Target, an HTH hxlR-type domain-containing protein from Actinomycetota: MPPGTLAQRLVELERRYAVSILYASYEGCTRFNEFQQALGEIPPGTLVQRLVELERAGVLRREVRDARPPLVEYVLTGDGLRLRSVVDALAVWARA

Starting binder, a nanobody (VHH): QVQLQESGGGLVQAGGSLRLSCAASGNTLGIFRMGWYRQAPGKEREFVASISRAGFTDYADSVKGRFTISRDNAKNTVYLQMNSLKPEDTAVYYCAVRFYSVDSPVPTVYYWGQGTQVTVSS

The two are predicted to dock like this:
């Protein structure tokens, strides 16, 4: 799916766990095991799918870092960073 | 921009301990991971340890069990507790931060401190 369309981005954010993954990203999670631990109950296959969807939506980018063994990370894009105020507002609302 | 101030280096006997700290200041909102690299004379800079904003840690195999990284989010400061030091740990230790750029869709940038010398005598 082409990234960047408004309709596509809204659909991907409406998927279960999508906002929670973004919250974990703003808290510094970048690796699959970090997201899995932060979200707790997410099935691993679902986590894989959500990360792919957020990348296709242009919110995350998959990077392979030079390490032993090679390290896969999912980092926020500039577009992903612009969503921080929205996710922060949801977090404020949820704590009320 | 981000400014990094390292401290805590020095001379120590083998088996001893040191604690390094690195305080980040300036525009720190985009920092998502902080850590330490080291460079011995004539060698390439190598990874030592890192910690994410959420507290997830990573260590080089050569320091696991001896070094502990921690952070104080309120102070934007990272600490490296180095125990059971060996002469092979002698190096300049550099604080490094990974930073999200807010100015473009282009991504992560490393910022580096000036380094602090750690010398372990036998």
């Amino acid at each position: 799916m082409p990234p960047g369309t408004l309709a596509q981005r809204l659909v991907e954010l409406e998927r279960r766990y999508a906002v929670s993954i973004l919250y974990a990203s703003y808290e510094g999670c970048t690796r699959f095991n970090e997201f899995q631990q932060a979200l707790g109950e997410i099935p691993p296959g679902t986590l894989v799918q959500r990360l792919v969807e957020l990348e296709r939506a242009g919110v995350l980018r998959r990077e392979v870092r030079d390490a032993r063994p090679p390290l896969v990370e999912y980092v926020l894009t500039g577009d992903g960073l612009r969503l921080r105020s929205v996710v922060d507002a949801l977090a404020v609302w949820a704590r009320a | 921009q981000v400014q990094l101030q390292e401290s805590g280096g020095g001379l120590v006997q083998a088996g001893g301990s040191l604690r390094l700290s690195c305080a980040a200041s300036g525009n720190t909102l985009g920092i998502f991971r902080m850590g330490w690299y080291r460079q011995a004379p004539g060698k390439e800079r190598e990874f030592v340890a890192s910690i994410s904003r959420a507290g997830f840690t990573d260590y080089a195999d050569s320091v696991k069990g001896r070094f502990t990284i921690s952070r104080d989010n309120a102070k934007n400061t990272v600490y490296l507790q180095m125990n059971s030091l060996k002469p092979e740990d002698t190096a300049v230790y550099y604080c490094a931060v990974r930073f999200y750029s807010v100015d473009s869709p282009v991504p992560t940038v490393y910022y580096w401190g000036q380094g602090t010398q750690v010398t372990v005598s036998s």

Numbering is sequential along each chain. Proteins of the HxlR family are DNA-binding transcription regulators. Every complex described here was modelled on a computer, and each mutant was judged by how good its modelled interface looked; nothing was measured.

The site on the target mixed charge with grease. Helices supplied E27, E34, Q37 and L81, strands supplied R61, E63, R65, E73, V75 and L76, and a loop ran through G28, C29, T30 and R31. In the starting design, CDR1 placed F32 on T30 and paired R33 with E34. CDR2 laid F56 over C29, E34 and Q37, and paired D58 with R31. In CDR3, R98 paired with E73, Y100 sat on V75, L76 and L81, and Y110 hydrogen-bonded to R65.

## S50->Y, F56->N, Y100->I

As for S50->Y, F56->N and Y100->I together, the binder was predicted to end up binding much worse, so the starting design stayed the best design so far. S50 had no steady contact with the target. F56 had covered C29, E34 and Q37, while Y100 had packed on V75, L76 and L81 and hydrogen-bonded to the backbone of L76. The mutant's modelled placement was too uncertain to read new contacts from. Isoleucine is greasy but cannot make a side-chain hydrogen bond, which may have contributed; the three replacements were not separated.

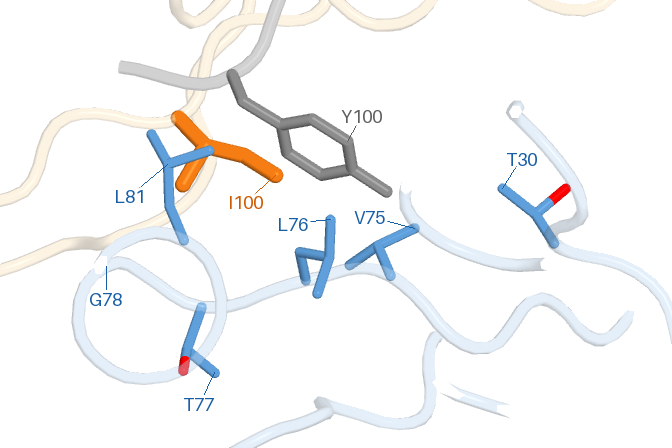
Y100->I on the binder, with the old side chain in gray, the new one in orange and target residues including V75, L76 and L81 in blue. These views use one predicted model apiece and draw its polar contacts as dashes; a bond that most other predictions lack is treated as absent in the text.

## R53->L, R98->L, Y100->R

The binder with R53->L, R98->L and Y100->R was expected to bind the target far less avidly than the best design so far, which was kept. Binder R53 had lain along E27, close to the like-charged R84. R98 had paired with E73 and packed on R65, and Y100 had covered the greasy patch of V75, L76 and L81. No reliable arrangement came out of the model. A plausible reason is charge: leucine at 98 cannot pair with E73. The blame could still lie with any of the three.

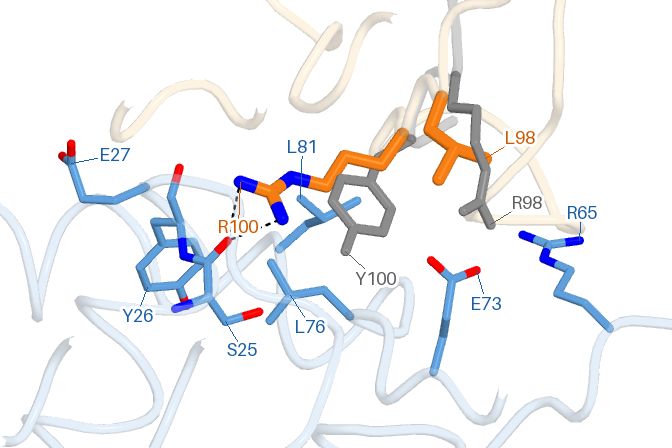
Y100->R and R98->L on the binder, near target residues E73, R65, L76 and L81.

## F56->L, Y100->N, Y110->K

The likely effect of F56->L, Y100->N and Y110->K was that binding would get much weaker, and the best design so far did not change. F56 had rested on C29, E34 and Q37, Y100 on V75, L76 and L81, and Y110 had hydrogen-bonded to R65 on the target. The new contacts could not be trusted. Lysine at 110 would bring a positive charge towards the positive R65, which may have hurt, though the mutant did not isolate it.

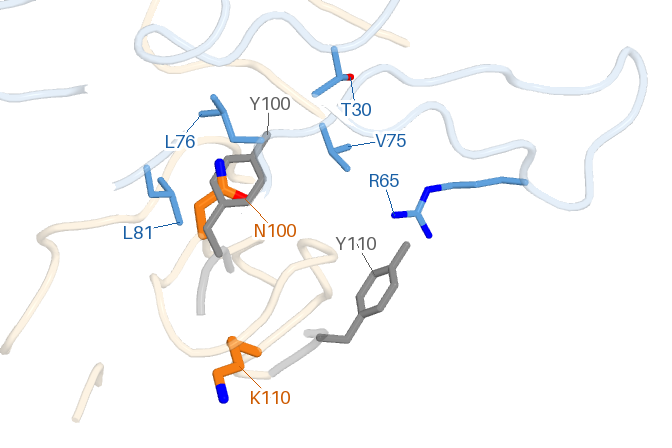
Y100->N and Y110->K on the binder, with target residues R65, V75, L76 and L81.

## F56->G, D58->E, Y100->I

With F56->G, D58->E and Y100->I, binding was predicted to weaken greatly, and the best design so far was again retained. F56 had covered C29, E34 and Q37. D58 had paired with R31 of the target, and glutamate would keep that negative charge. Y100 had both packed on the greasy patch and hydrogen-bonded to L76. The model did not settle on a believable complex. Glycine has no side chain to replace the phenylalanine's apolar surface, a possible factor among three changes made at once.

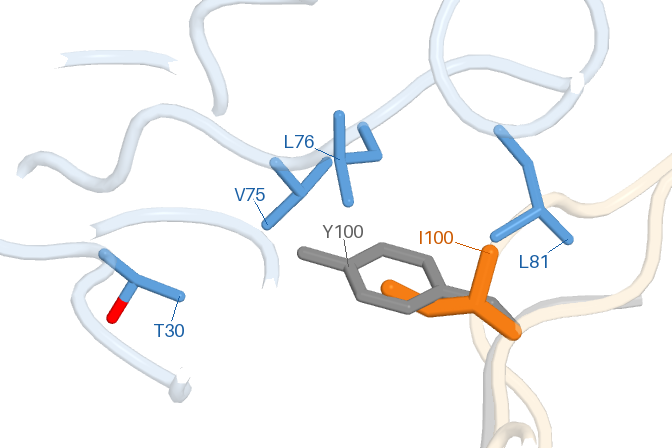
Y100->I on the binder, beside target residues T30, V75, L76 and L81.

## V102->L, V106->R, Y110->E

Now, when it came to V102->L, V106->R and Y110->E, predicted binding to the target got better, and this mutant became the best design so far. V102 and V106 had made no steady contact. L102 now packed on G78, L81 and R82, and R106 formed a salt bridge with E63 despite sitting close to R61. At 110, the hydrogen bond to R65 gave way to a salt bridge with the same residue. S52 lost its packing on G28. The added opposite-charge pairs probably helped, but the gain belonged to the three replacements jointly.

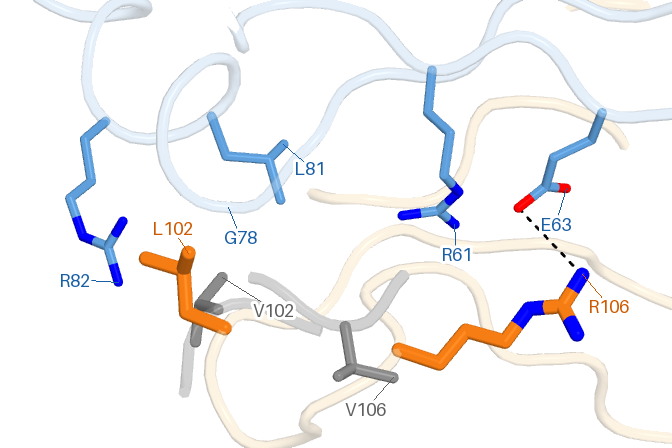
V102->L and V106->R on the binder, with target residues R61, E63, G78, L81 and R82.

## E110->L

Should E110->L be made, recognition of the target was predicted to deteriorate, so E110 stayed in the best design so far. E110 had formed a salt bridge with R65 on the target; L110 made no steady contact at all. The backbone of binder residue L29 picked up a hydrogen bond to R84, which evidently did not make up the difference. The simplest inference is that an uncharged leucine could not replace the attraction between glutamate and arginine.

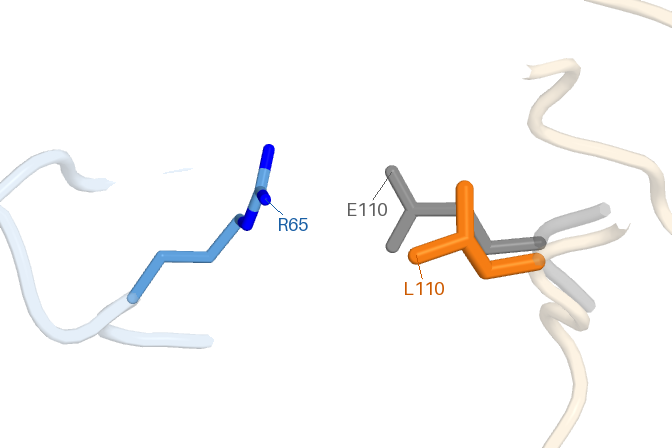
E110->L on the binder, facing target residue R65.

## T108->Y

As for T108->Y, the binder was predicted to end up binding worse, and the best design so far kept its threonine. T108 had packed on V75. Y108 kept that contact and added a hydrogen bond to E63, while S52 regained its packing on G28. Against this, R98 no longer packed on R65. The larger tyrosine may have disturbed its neighbours, but the contacts alone do not clearly explain the loss.

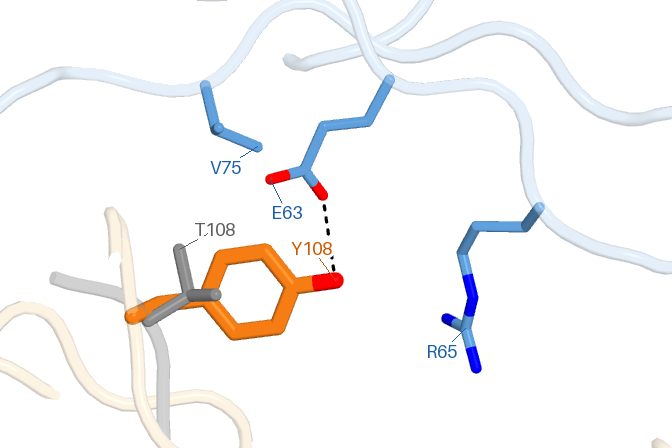
T108->Y on the binder, with target residues E63, R65 and V75.

## L29->Q, F32->S, L102->N

The binder with L29->Q, F32->S and L102->N was expected to bind the target far less avidly than the best design so far, which carried on unchanged. L29 had only grazed R84, F32 had packed on T30, and L102 had packed on G78, L81 and R82. The model offered no dependable position for the mutant. All three replacements exchanged an apolar side chain for a polar one, and that shared loss of greasy surface may be why, with no way to rank their shares.

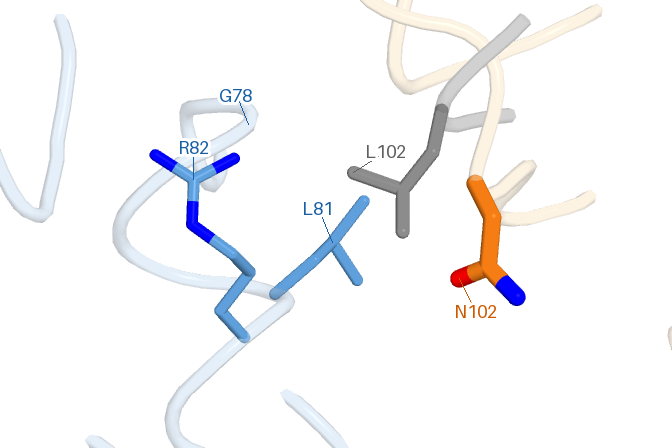
L102->N on the binder, near target residues G78, L81 and R82.

## R98->I, R106->I, P107->N

The likely effect of R98->I, R106->I and P107->N was that binding would get much weaker, and the best design so far stood. R98 had paired with E73 and packed on R65, R106 had paired with E63, and P107 had packed on T77. The mutant's own contacts were too unsure to describe. Isoleucine carries no charge, so neither E73 nor E63 could keep its partner at these positions. That is a reasonable inference for the group, not a verdict on any one replacement.

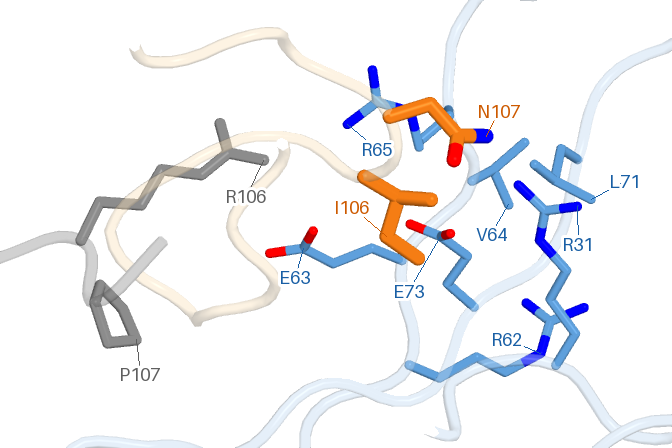
R106->I and P107->N, with the mutant laid onto the earlier design's pose, near target residues including R62, E63 and V64.

## R53->Y, S101->Y, P107->I

With R53->Y, S101->Y and P107->I, binding was predicted to weaken greatly, leaving the best design so far in place. R53 had packed on E27, which Y53 only brushed. S101 had touched L81 lightly, and Y101 found no steady contact. I107 kept the packing on T77 and added G78. Elsewhere, R33 gained a hydrogen bond to T30 and a salt bridge with E73, R98 gained one with E63, and L102 lost its packing on R82. Those gains sit oddly with so large a drop, which the contacts do not explain.

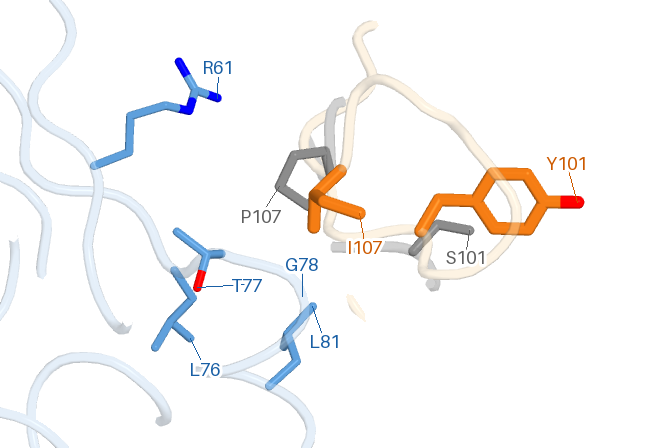
P107->I and S101->Y on the binder, with target residues T77, G78 and L81.

## R33->S

Now, when it came to R33->S, predicted binding to the target got much worse, and R33 remained in the best design so far. This CDR1 arginine had formed a salt bridge with E34 while sitting near the like-charged R31. With serine there, no trustworthy complex emerged. Serine is short and uncharged, so it could not supply the positive charge facing E34. Here a single replacement was enough to account for the whole fall.

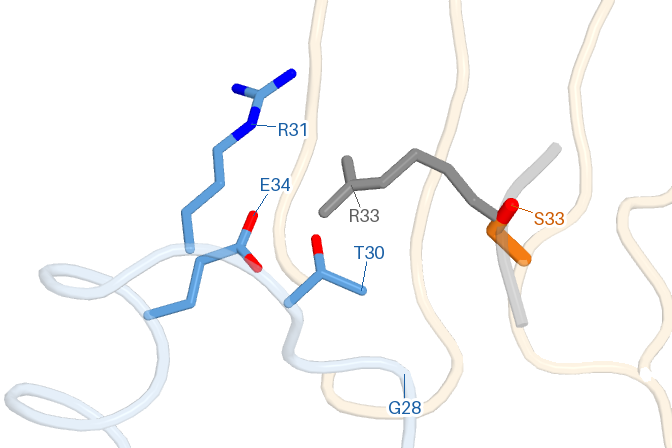
R33->S on the binder, near target residues G28, T30, R31 and E34.

## Y100->N

Should Y100->N be made, recognition of the target was predicted to deteriorate, and the best design so far held on to tyrosine. N100 kept the hydrogen bond to the backbone of L76 and still packed on L76 and L81, but it lost V75. Asparagine is smaller, more polar and not aromatic, so it probably covered the greasy patch less well. This mutant tested position 100 alone, and the drop was plain rather than large.

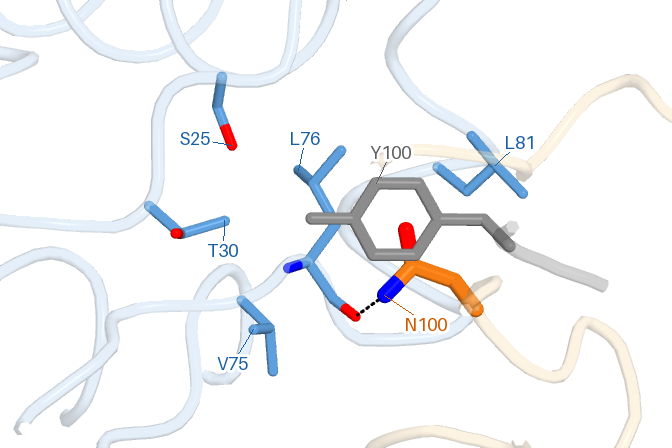
Y100->N on the binder, with target residues V75, L76 and L81.

## S52->I

As for S52->I, the binder was predicted to end up binding better, and it became the best design so far. S52 had just grazed G28, whereas I52 packed on G28, C29 and E34. Around it, R33 gained a hydrogen bond to T30, and R53 and E27 joined backbone to backbone; R98 also came close to the like-charged R31. The larger, apolar isoleucine likely filled space that the small serine had left uncovered.

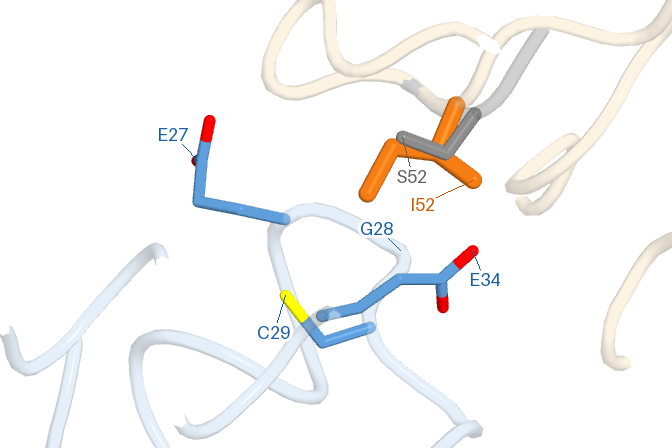
S52->I on the binder, with target residues E27, G28, C29 and E34.

## R106->Q

The binder with R106->Q was expected to bind the target about as avidly as the best design so far, so the replacement was not carried forward. R106 had paired with E63 while lying close to R61. Q106 gave up that salt bridge and only skimmed R61. Losing the attraction to E63 may have been offset by removing the repulsion from R61.

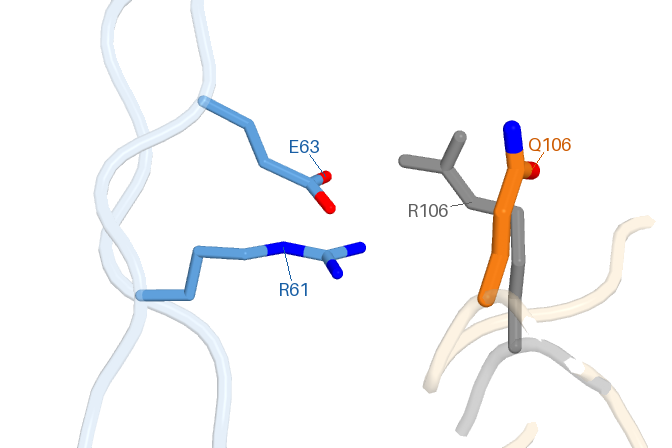
R106->Q on the binder, between target residues R61 and E63.

## I31->F

The likely effect of I31->F was that binding would get stronger, and this mutant became the best design so far. Position 31 in CDR1 made no steady contact with the target either before or after. The changes lay in CDR3: P107 moved its packing from T77 to V75, and L102 let go of G78. These shifts do not explain the gain, so its cause stays open.

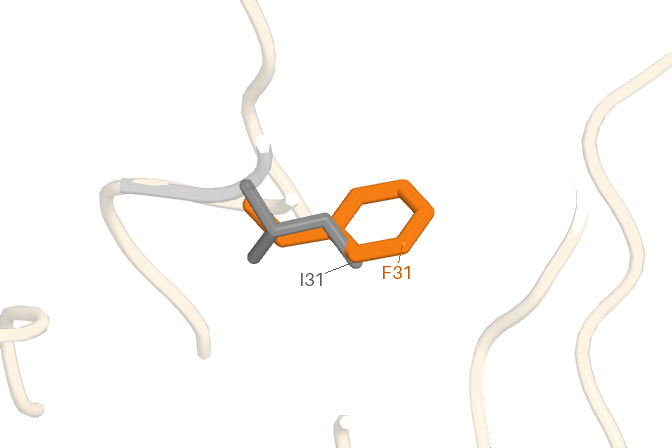
I31->F on the binder, where no target residue lies close enough to be drawn.

## F56->L

With F56->L, binding was predicted to hold roughly steady, and the best design so far kept phenylalanine. F56 had packed on C29, E34, Q37 and A38; L56 kept only E34 and Q37, and P107 lost its packing on V75. Leucine is smaller but still apolar, which may be why the smaller footprint cost little.

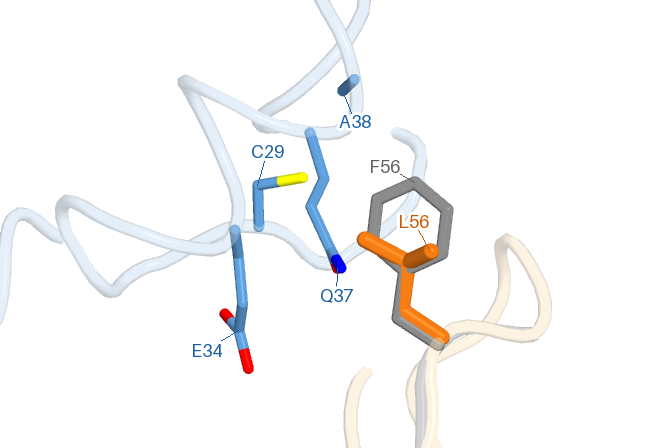
F56->L on the binder, with target residues C29, E34, Q37 and A38.

## I52->Y

Now, when it came to I52->Y, predicted binding to the target got much worse, and I52 stayed in the best design so far. Y52 left G28 and C29, packed on R31, E34 and E73, and hydrogen-bonded to E73. The whole binder shifted: F32 moved onto G28 and V75, while R33 lost its hydrogen bond to T30 and came near the like-charged R65. Tyrosine's bulk was probably too much for the spot isoleucine had filled.

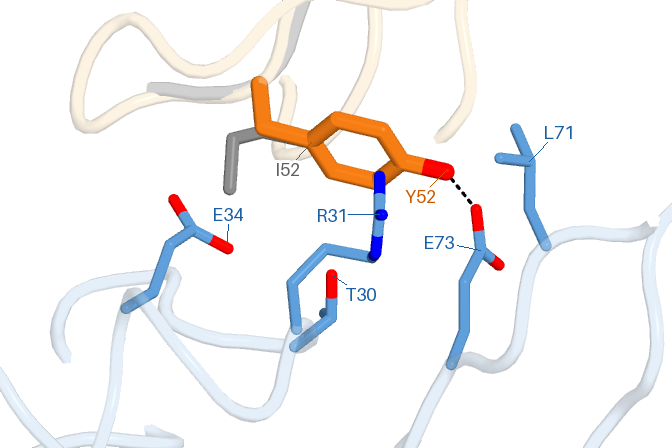
I52->Y, with the old binder laid onto the new pose, near target residues R31, E34 and E73.

## I52->E

Should I52->E be made, recognition of the target was predicted to deteriorate severely, so the best design so far was left as it was. I52 had packed on G28, C29 and E34. With glutamate, the model gave no credible arrangement. A negative charge placed beside the negative E34 would be repelled, a likely reason for the failure.

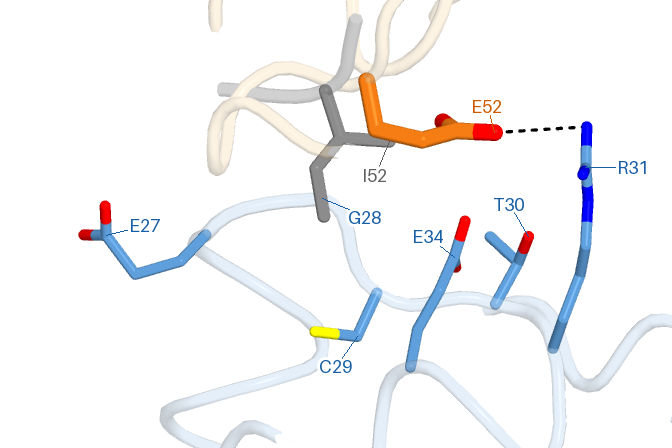
I52->E on the binder, near target residues E27, G28, C29 and E34.

## The final design

The overall best was the mutant that added I31->F, and it carried S52->I, V102->L, V106->R and Y110->E as well. It was predicted to bind far better than the starting design.

Final binder: QVQLQESGGGLVQAGGSLRLSCAASGNTLGFFRMGWYRQAPGKEREFVASIIRAGFTDYADSVKGRFTISRDNAKNTVYLQMNSLKPEDTAVYYCAVRFYSLDSPRPTVEYWGQGTQVTVSS

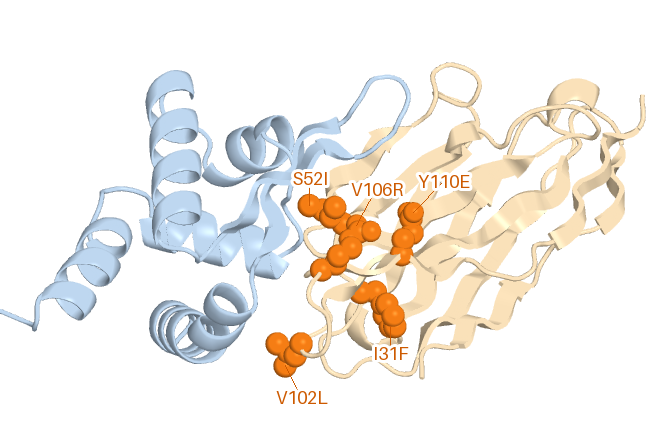
The whole final complex, with the target in pale blue, the binder in pale orange and the side chains that differ from the start as orange spheres.

## What this target wants from a binder

The predictions favored opposite charges on the target's charged residues. Position 33 wanted an arginine facing E34, and serine there failed by itself. Position 110 wanted an acid facing R65; leucine was worse alone, and lysine appeared only in a failed combination. R98, paired with E73, looked worth keeping, though leucine and isoleucine there were tried only alongside other changes. R106 looked optional, since glutamine did about as well.

The greasy parts asked for apolar side chains of the right size. Position 52 favored isoleucine against G28 and C29, over serine, bulky tyrosine or charged glutamate. Position 56 accepted phenylalanine or leucine, while asparagine and glycine featured only in failed groups. Position 100 favored tyrosine, which covered V75, L76 and L81 and hydrogen-bonded to L76; asparagine alone was worse, and isoleucine and arginine fell only in company. Leucine at 102 arrived with a successful group, so its own share is unknown. Threonine at 108 was preferred to tyrosine, and phenylalanine at 31 helped for reasons the contacts do not show.

What the predictions advise against is removing the charge at 33 or 110, putting bulk or negative charge at 52, and trimming the aromatic at 100.